# Substitutions in a minibinder against the minor capsid protein

The target is the minor capsid protein: MIINDLQETIVRNINQQIKAGFFSYNKQPVYIKFLDKDDELGFVPNPGSHVVEQDYAGVQLKQFNYAFTIRTTHRAEAKNRLFEISQYLQTLNETHDLKSENGTWHFDHLEVPSEPAEILEDLKGTVTYSMDVAVFIYTNKGVL

The starting minibinder is: DDIVFRFKPYGLDIDDYILLGEQEYPDGSRLFLVKDKDGNTYLAFFEKDDDGNYVLIQMSPVAR

Here is the predicted structure of the unmutated complex.
Amino acid sequence: MIINDLQETIVRNINQQIKAGFFSYNKQPVYIKFLDKDDELGFVPNPGSHVVEQDYAGVQLKQFNYAFTIRTTHRAEAKNRLFEISQYLQTLNETHDLKSENGTWHFDHLEVPSEPAEILEDLKGTVTYSMDVAVFIYTNKGVL
Amino acid sequence: DDIVFRFKPYGLDIDDYILLGEQEYPDGSRLFLVKDKDGNTYLAFFEKDDDGNYVLIQMSPVAR
Repeated sequence: MIINDLQETIVRNINQQIKAGFFSYNKQPVYIKFLDKDDELGFVPNPGSHVVEQDYAGVQLKQFNYAFTIRTTHRAEAKNRLFEISQYLQTLNETHDLKSENGTWHFDHLEVPSEPAEILEDLKGTVTYSMDVAVFIYTNKGVL
Repeated sequence: DDIVFRFKPYGLDIDDYILLGEQEYPDGSRLFLVKDKDGNTYLAFFEKDDDGNYVLIQMSPVAR
């Protein structure tokens, strides 16, 4: 069984840009974890990932769904952080500067289908903002 | 709180991972935080197939 390294490759790519000082509103890493503090930005799977098409050699085009999430009391800052990441990610459609380290996939394109949105507010005024991303990659048969 | 899970299509079994936590999505999909025998932690995402069985969709190391 071969498991792709897509999710961590995306996070590493973004975090390299953060470390390089590329972003104005994103100065802390994006995490793959259950978030345990406000104002941390997480990157997690969303439902609906599937094989979009497959050729007769078994090469598959797959859609993987993810969300960036942040829990915060600072709505404007959260929105700015997510929008900045959205703008950066969409440049990858031109540069194709997203490559597997374990050789399991090739990047085709990505989509950010909607603007960042508030999905939850608790009684203390803490909000959860979310931004969906769909990433399309080619894999061989037998790669998860 | 050691709930062990099995990933049937890919050969993951109860002895390979310890469940550390979980989140359920509104559609019934599940995201698990798991630890392997070497102490590495991962997020493992499962969706239901047409038969109602959970299928592993994505598994990634905890990272930044």

All structures and binding effects here are computed, not measured, and may be mistaken.

## Trial 1: p.Glu47Asp and p.Gln58Asn

The predicted effect of p.Glu47Asp with p.Gln58Asn on binding is strongly unfavorable against the starting design. Each shortens a binder side chain by one methylene. Their hydrogen bonds to the target's Gly48 backbone and Tyr66 survive, but binder Asp47 no longer lies against target Pro47, and binder Asn58 loses packing with target Gln7, Phe64 and Tyr66. Reach probably matters, though the two effects cannot be separated. Both are dropped.

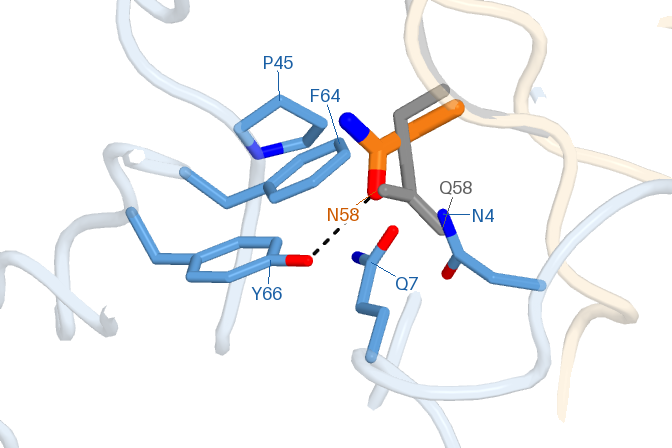
Binder p.Gln58Asn, old side chain gray and new orange, with target Gln7, Pro45, Phe64 and Tyr66 in blue. These views use one predicted model apiece and draw its polar contacts as dashes; the discussion ignores those that don't recur across predictions.

## Trial 2: p.Glu22Pro

For p.Glu22Pro, the computed binding outlook is strongly negative. Binder Glu22, in the first strand, only grazes target Phe34, so there is little direct contact to lose. With proline, however, the binder shifts, and its Gln23 and Leu33 leave that ring. Proline lacks an amide hydrogen and restricts the backbone, which plausibly distorts the strand. The starting design stays.

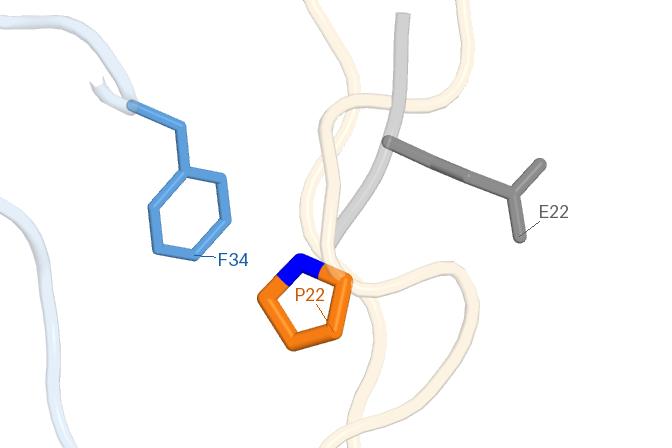
Binder p.Glu22Pro near target Phe34, with the old binder superposed on the new pose.

## Trial 3: p.Pro61His

The p.Pro61His variant's predicted affinity is lower than that of the best design so far. In the binder's fourth strand, histidine still rests against target Glu8 and adds a backbone hydrogen bond to it. The cost seems to fall on its neighbors: binder Ser60 loses its bond to that glutamate, and binder Ala63 its backbone bond and packing with target Ile32. Proline is retained.

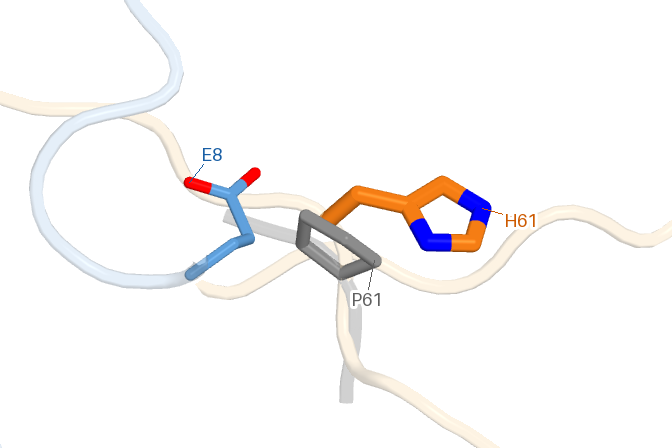
Binder p.Pro61His beside target Glu8.

## Trial 4: p.Asp27Leu

In the binder, p.Asp27Leu is predicted to weaken binding greatly. The loop aspartate sits against target Pro47, whereas leucine, although more hydrophobic, finds no lasting partner. Distant contacts go too, including binder Leu56 with target Leu144 and the backbone bond to target Ile32. Aspartate often stabilizes turns, so a change in loop shape may be responsible. The substitution is discarded.

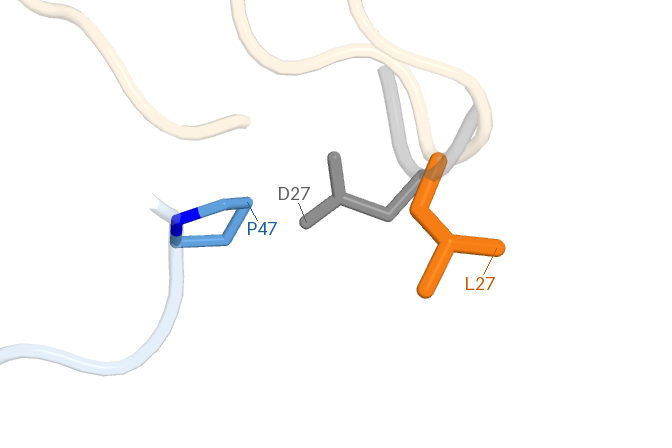
Binder p.Asp27Leu near target Pro47.

## Trial 5: p.Tyr10Lys and p.Gly21Lys

Evaluated together, p.Tyr10Lys and p.Gly21Lys receive a favorable binding prediction. In the binder's first strand, Gly21 hardly reaches target Phe34, while Lys21 lies against it, and lysine's methylenes suit an aromatic face. Binder Gln58 gains a hydrogen bond to the target's Asn65 backbone, while binder Ser60 loses one to target Gln7. Binder loop position 10 has no persistent contact either way, making position 21 the likelier contributor, though neither is tested alone. Both are carried forward.

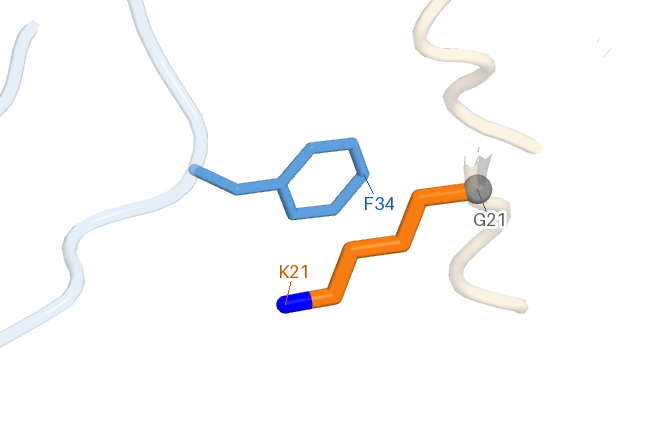
Binder p.Gly21Lys beside target Phe34.

## Trial 6: p.Tyr25Lys and p.Leu43Gln

With p.Tyr25Lys and p.Leu43Gln, the modelled binding outlook is much poorer. Binder Lys25 still bonds to the target's Pro45 backbone, but trades tyrosine's packing on target Pro47 for a bond to target Asn46. In the binder's third strand, Leu43 covers target Ile32, Lys33 and Phe34; glutamine instead bonds to target Gln7. The new polar contacts apparently cannot repay the lost nonpolar packing, and neither substitution is kept.

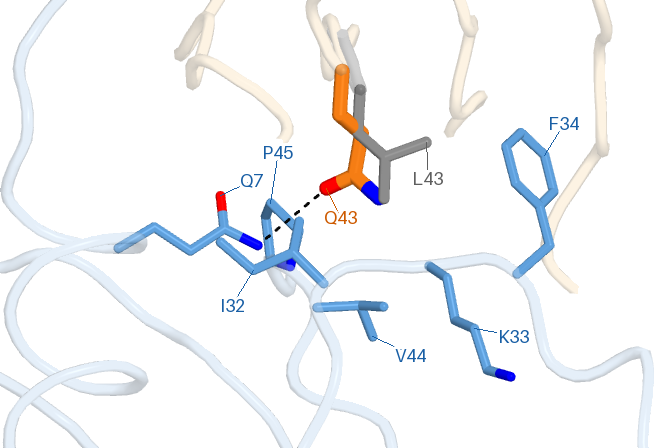
Binder p.Leu43Gln with target Gln7, Ile32, Lys33 and Phe34.

## Trial 7: p.Gln58Val and p.Pro61Phe

Expected affinity with p.Gln58Val and p.Pro61Phe is far below that of the best design so far. Binder Gln58 lies against target Pro45, Phe64 and Tyr66 and hydrogen-bonds to target Ser49, Tyr66 and the Asn65 backbone, while binder Pro61 meets target Glu8. Valine cannot make those side-chain bonds, but the variant cannot be placed reliably, so the cause remains uncertain. Both are dropped.

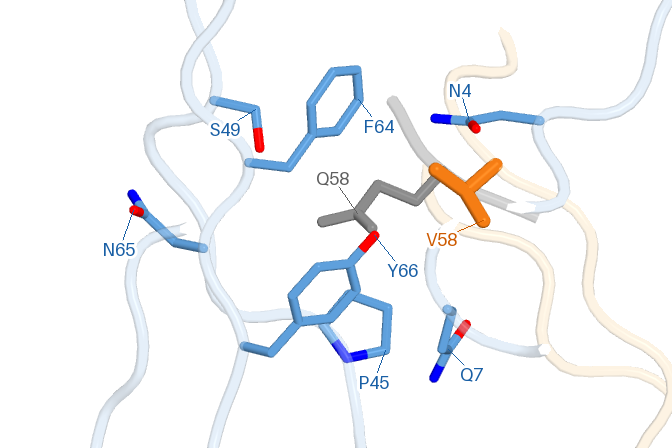
Binder p.Gln58Val with target Pro45, Ser49, Phe64, Asn65 and Tyr66.

## Trial 8: p.Glu47His

Introducing p.Glu47His is predicted to weaken binding. From the binder's third strand, glutamate runs along target Pro47 and hydrogen-bonds to the target's Gly48 backbone. Histidine holds neither contact, probably because its ring cannot match the geometry of a flexible carboxylate. Glutamate stays.

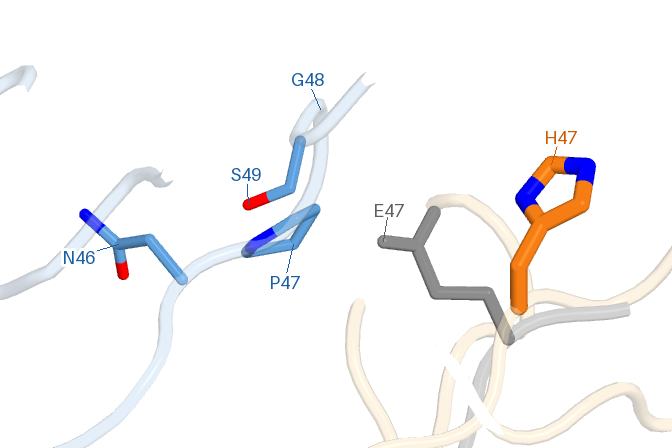
Binder p.Glu47His beside target Asn46, Pro47, Gly48 and Ser49.

## Trial 9: p.Lys21Arg and p.Pro61Asp

The computed call on p.Lys21Arg with p.Pro61Asp is strongly unfavorable for binding. Binder Arg21 preserves the contact with target Phe34. Binder Asp61 replaces proline's packing against target Glu8 with a backbone hydrogen bond, and the binder's tail loses packing on target Tyr31 and Ile32. Repulsion between the acids or loss of proline's rigidity could explain this, although arginine may contribute. Neither is kept.

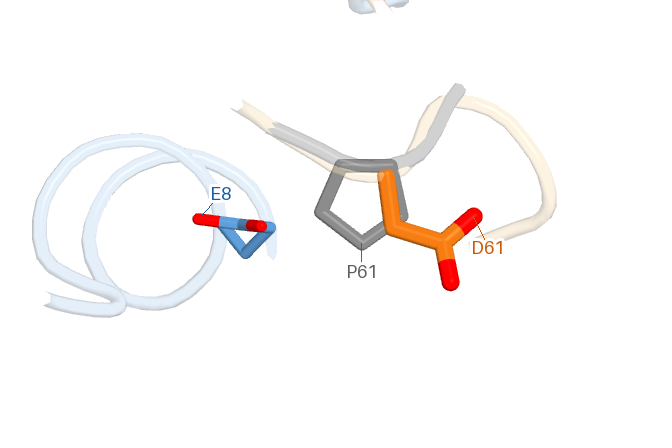
Binder p.Pro61Asp beside target Glu8.

## Trial 10: p.Phe45His

For p.Phe45His, the predicted binding outlook is strongly negative. Binder Phe45, in the third strand, spans target Pro45, Asn46 and Pro47. The histidine variant gives no trustworthy arrangement of the complex, so its contacts are unknown, but a polar ring is plausibly a poor partner for these prolines. Phenylalanine stays.

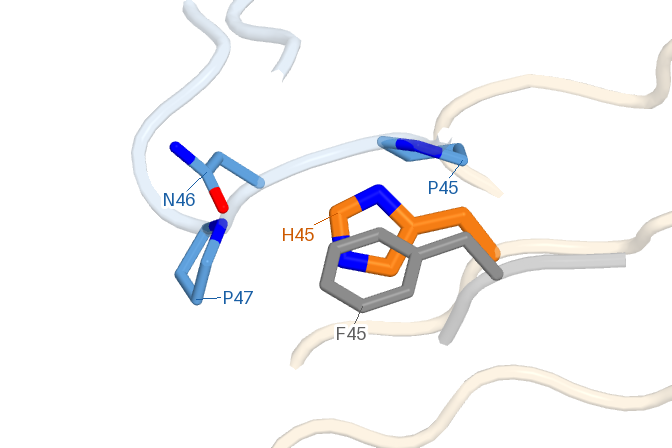
Binder p.Phe45His with target Pro45, Asn46 and Pro47.

## Trial 11: p.Phe45Ile and p.Ala63Trp

With p.Phe45Ile and p.Ala63Trp, modelled affinity is lower than for the best design so far. Binder Ile45 touches the same target residues as phenylalanine. In the binder's tail, Trp63 keeps alanine's hold on target Ile32 and adds target Val11, Asn15, Pro29 and Tyr31. Yet binder Gln58 comes off target Pro45, and binder Ser60 off target Ile32. Either substitution might disturb how the sheet sits, and both are dropped.

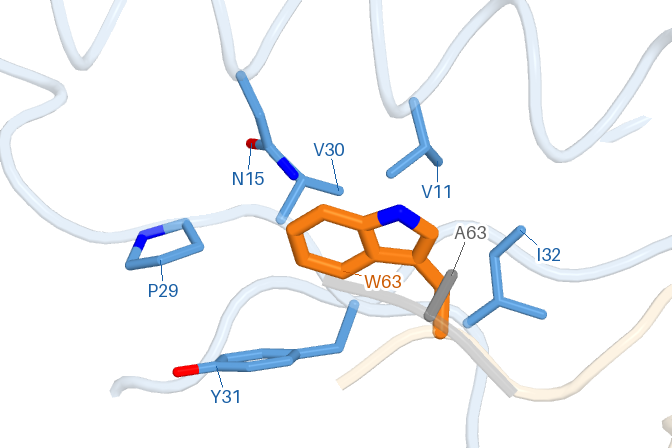
Binder p.Ala63Trp with target Val11, Asn15, Pro29, Tyr31 and Ile32.

## Trial 12: p.Ala63Ile

On its own, p.Ala63Ile is predicted to strengthen binding. Binder Ile63 preserves the backbone bond and packing with target Ile32 and extends to Glu8 and Val11 on the target's helix. Binder Met59 picks up target Ile3, while binder Arg64 leaves target Tyr31. A medium-sized hydrophobic side chain seems to fill space between helix and loop that alanine leaves empty. This substitution is carried forward.

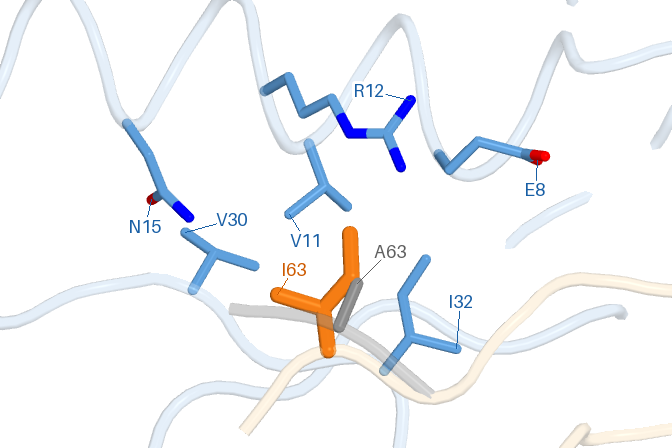
Binder p.Ala63Ile with target Glu8, Val11 and Ile32.

## Trial 13: p.Leu56Lys

The predicted effect of p.Leu56Lys on binding is unfavorable. Leucine, in the binder's fourth strand, meets target Leu144, whereas lysine merely brushes target Met1. Binder Gln58 also exchanges contacts with target Phe64 and Asn65 for target Asn4 and Gln7. Losing a hydrophobic pairing may unsettle this strand's fit. Leucine is retained.

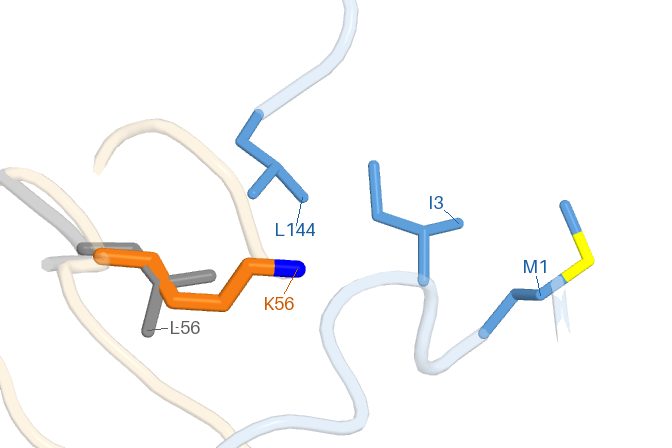
Binder p.Leu56Lys with target Met1, Ile3 and Leu144.

## Trial 14: p.Ile57Thr and p.Ser60Thr

For p.Ile57Thr with p.Ser60Thr, the computed binding outlook is negative. In the binder's fourth strand, position 57 remains marginal to the interface, and Thr60 reproduces serine's contacts with target Gln7, Glu8 and Ile32. Those contacts do not explain the decline, though between the two positions binder Gln58 loses its hydrogen bond to target Tyr66. The pair is dropped.

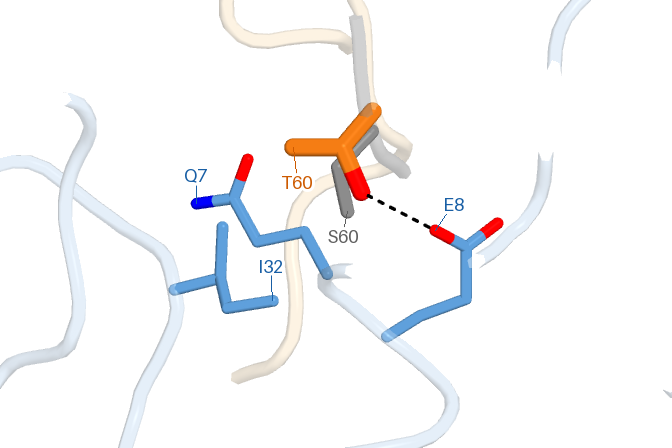
Binder p.Ser60Thr with target Gln7, Glu8 and Ile32.

## Trial 15: p.Ser29Asp and p.Leu33Tyr

Predicted affinity with p.Ser29Asp and p.Leu33Tyr is far lower than for the best design so far. In the binder's second strand, position 29 still skims target Pro47 and position 33 still meets target Phe34. Farther away, the binder's fourth strand loses packing with target Leu144, Pro45 and Ile3. Added charge or bulk may act indirectly, but the local contacts offer no explanation. Neither is kept.

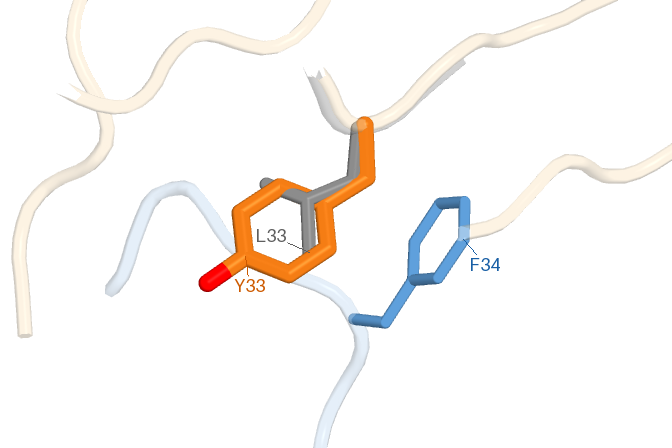
Binder p.Leu33Tyr beside target Phe34.

## Trial 16: p.Leu56Phe and p.Val62Leu

Together, p.Leu56Phe and p.Val62Leu are expected to leave binding about as it is. Binder Phe56 keeps target Leu144 and adds target Ile3, while binder Gln58 loses its bond to target Asn65. Binder loop position 62 stays at the fringe of target Ile32 and Lys33. Larger hydrophobic residues seem tolerated here without net benefit, so the pair is not adopted.

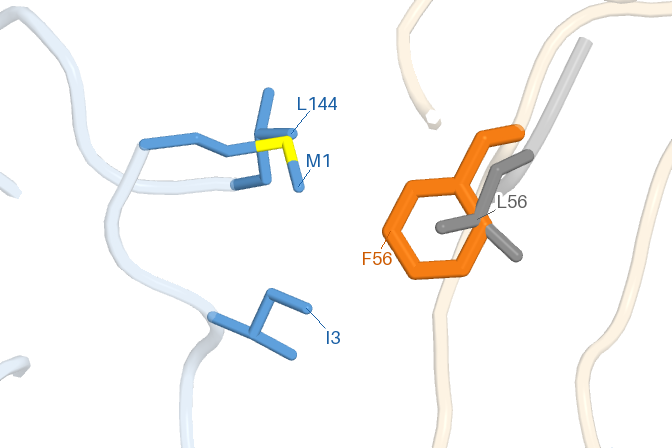
Binder p.Leu56Phe with target Met1, Ile3 and Leu144.

## Trial 17: p.Leu33Gln

The computed call on p.Leu33Gln is neutral for binding. Glutamine rests on target Phe34 as leucine does, suggesting that this binder position can supply the contact without being wholly nonpolar. Leucine stays.

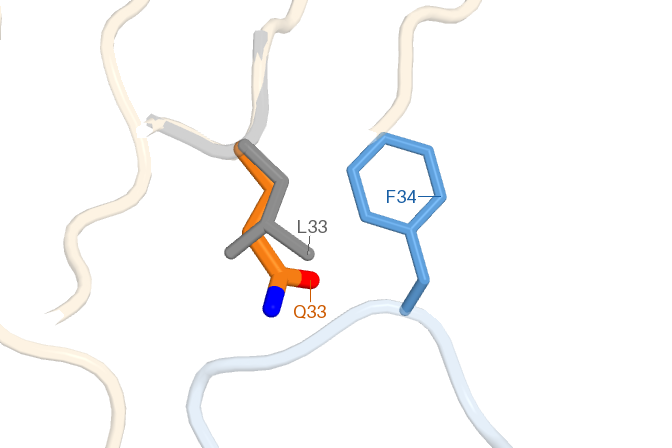
Binder p.Leu33Gln beside target Phe34.

## Trial 18: p.Ile57Thr

For p.Ile57Thr alone, the predicted binding outlook is neutral. Either binder side chain only grazes target Phe64 and Leu144. This points to p.Ser60Thr, alone or in combination, as the liability in trial 14, perhaps through its extra methyl group. The best design so far is unchanged.

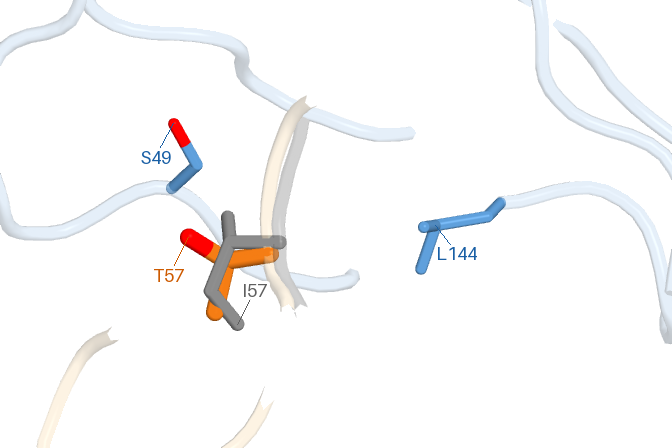
Binder p.Ile57Thr with target Ser49 and Leu144.

## Trial 19: p.Ile18Glu

The p.Ile18Glu variant's modelled affinity is about the same as that of the best design so far. This position in the binder's first strand has no sustained target contact with either residue, which probably explains why a charge is tolerated. It is not carried forward.

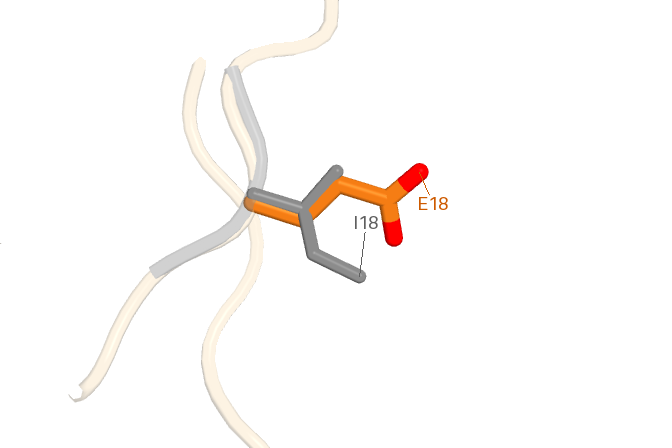
Binder p.Ile18Glu, with no target residue near enough to draw.

## The design with p.Tyr10Lys, p.Gly21Lys and p.Ala63Ile

The overall best design combines trials 5 and 12. Its interface is modelled with confidence, and it is predicted to bind far better than the starting design.

Its sequence is: DDIVFRFKPKGLDIDDYILLKEQEYPDGSRLFLVKDKDGNTYLAFFEKDDDGNYVLIQMSPVIR

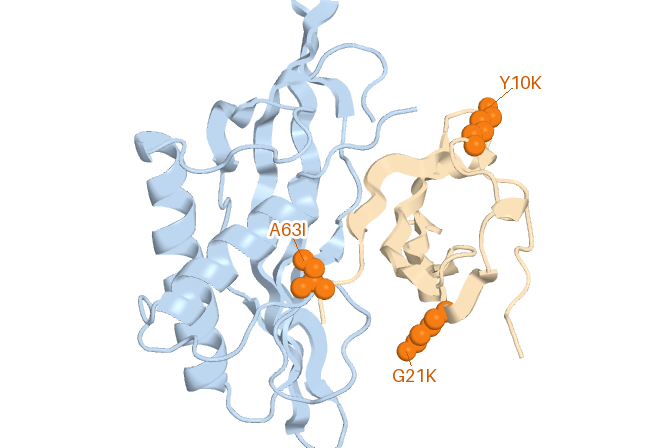
The final complex, target pale blue and binder pale orange, with the side chains from p.Tyr10Lys, p.Gly21Lys and p.Ala63Ile as orange spheres.

## What this target wants from a binder

The predictions favor a sheet that lays nonpolar surface over two stretches of the target. Target Phe34 is surrounded by binder Lys21, Gln23, Leu31, Leu33 and Leu43, and long polar side chains can serve here too, as glutamine does at binder position 33. The target's Pro45 to Pro47 stretch is met by binder Tyr25 and Phe45, with Asp27 preferred in the binder's loop and Glu47 long enough to both pack and bond to the target's Gly48 backbone.

Along the binder's fourth strand and tail, they favor a hydrophobic residue at 56 for target Leu144, glutamine at 58 for hydrogen bonds to target Ser49, Asn65 and Tyr66, and serine and proline at 60 and 61 beside target Glu8. Isoleucine at binder position 63, bridging target Val11 and Ile32, is the one gain traced to a single substitution.

They argue against proline at binder position 22, leucine at 27, histidine at 45, 47 or 61, and lysine at 56. Paired substitutions also caution, less directly, against shortening binder Gln58 or trading the packing of binder Tyr25 and Leu43 for polar contacts. Added contacts seem to help only when the rest of the interface stays largely in place.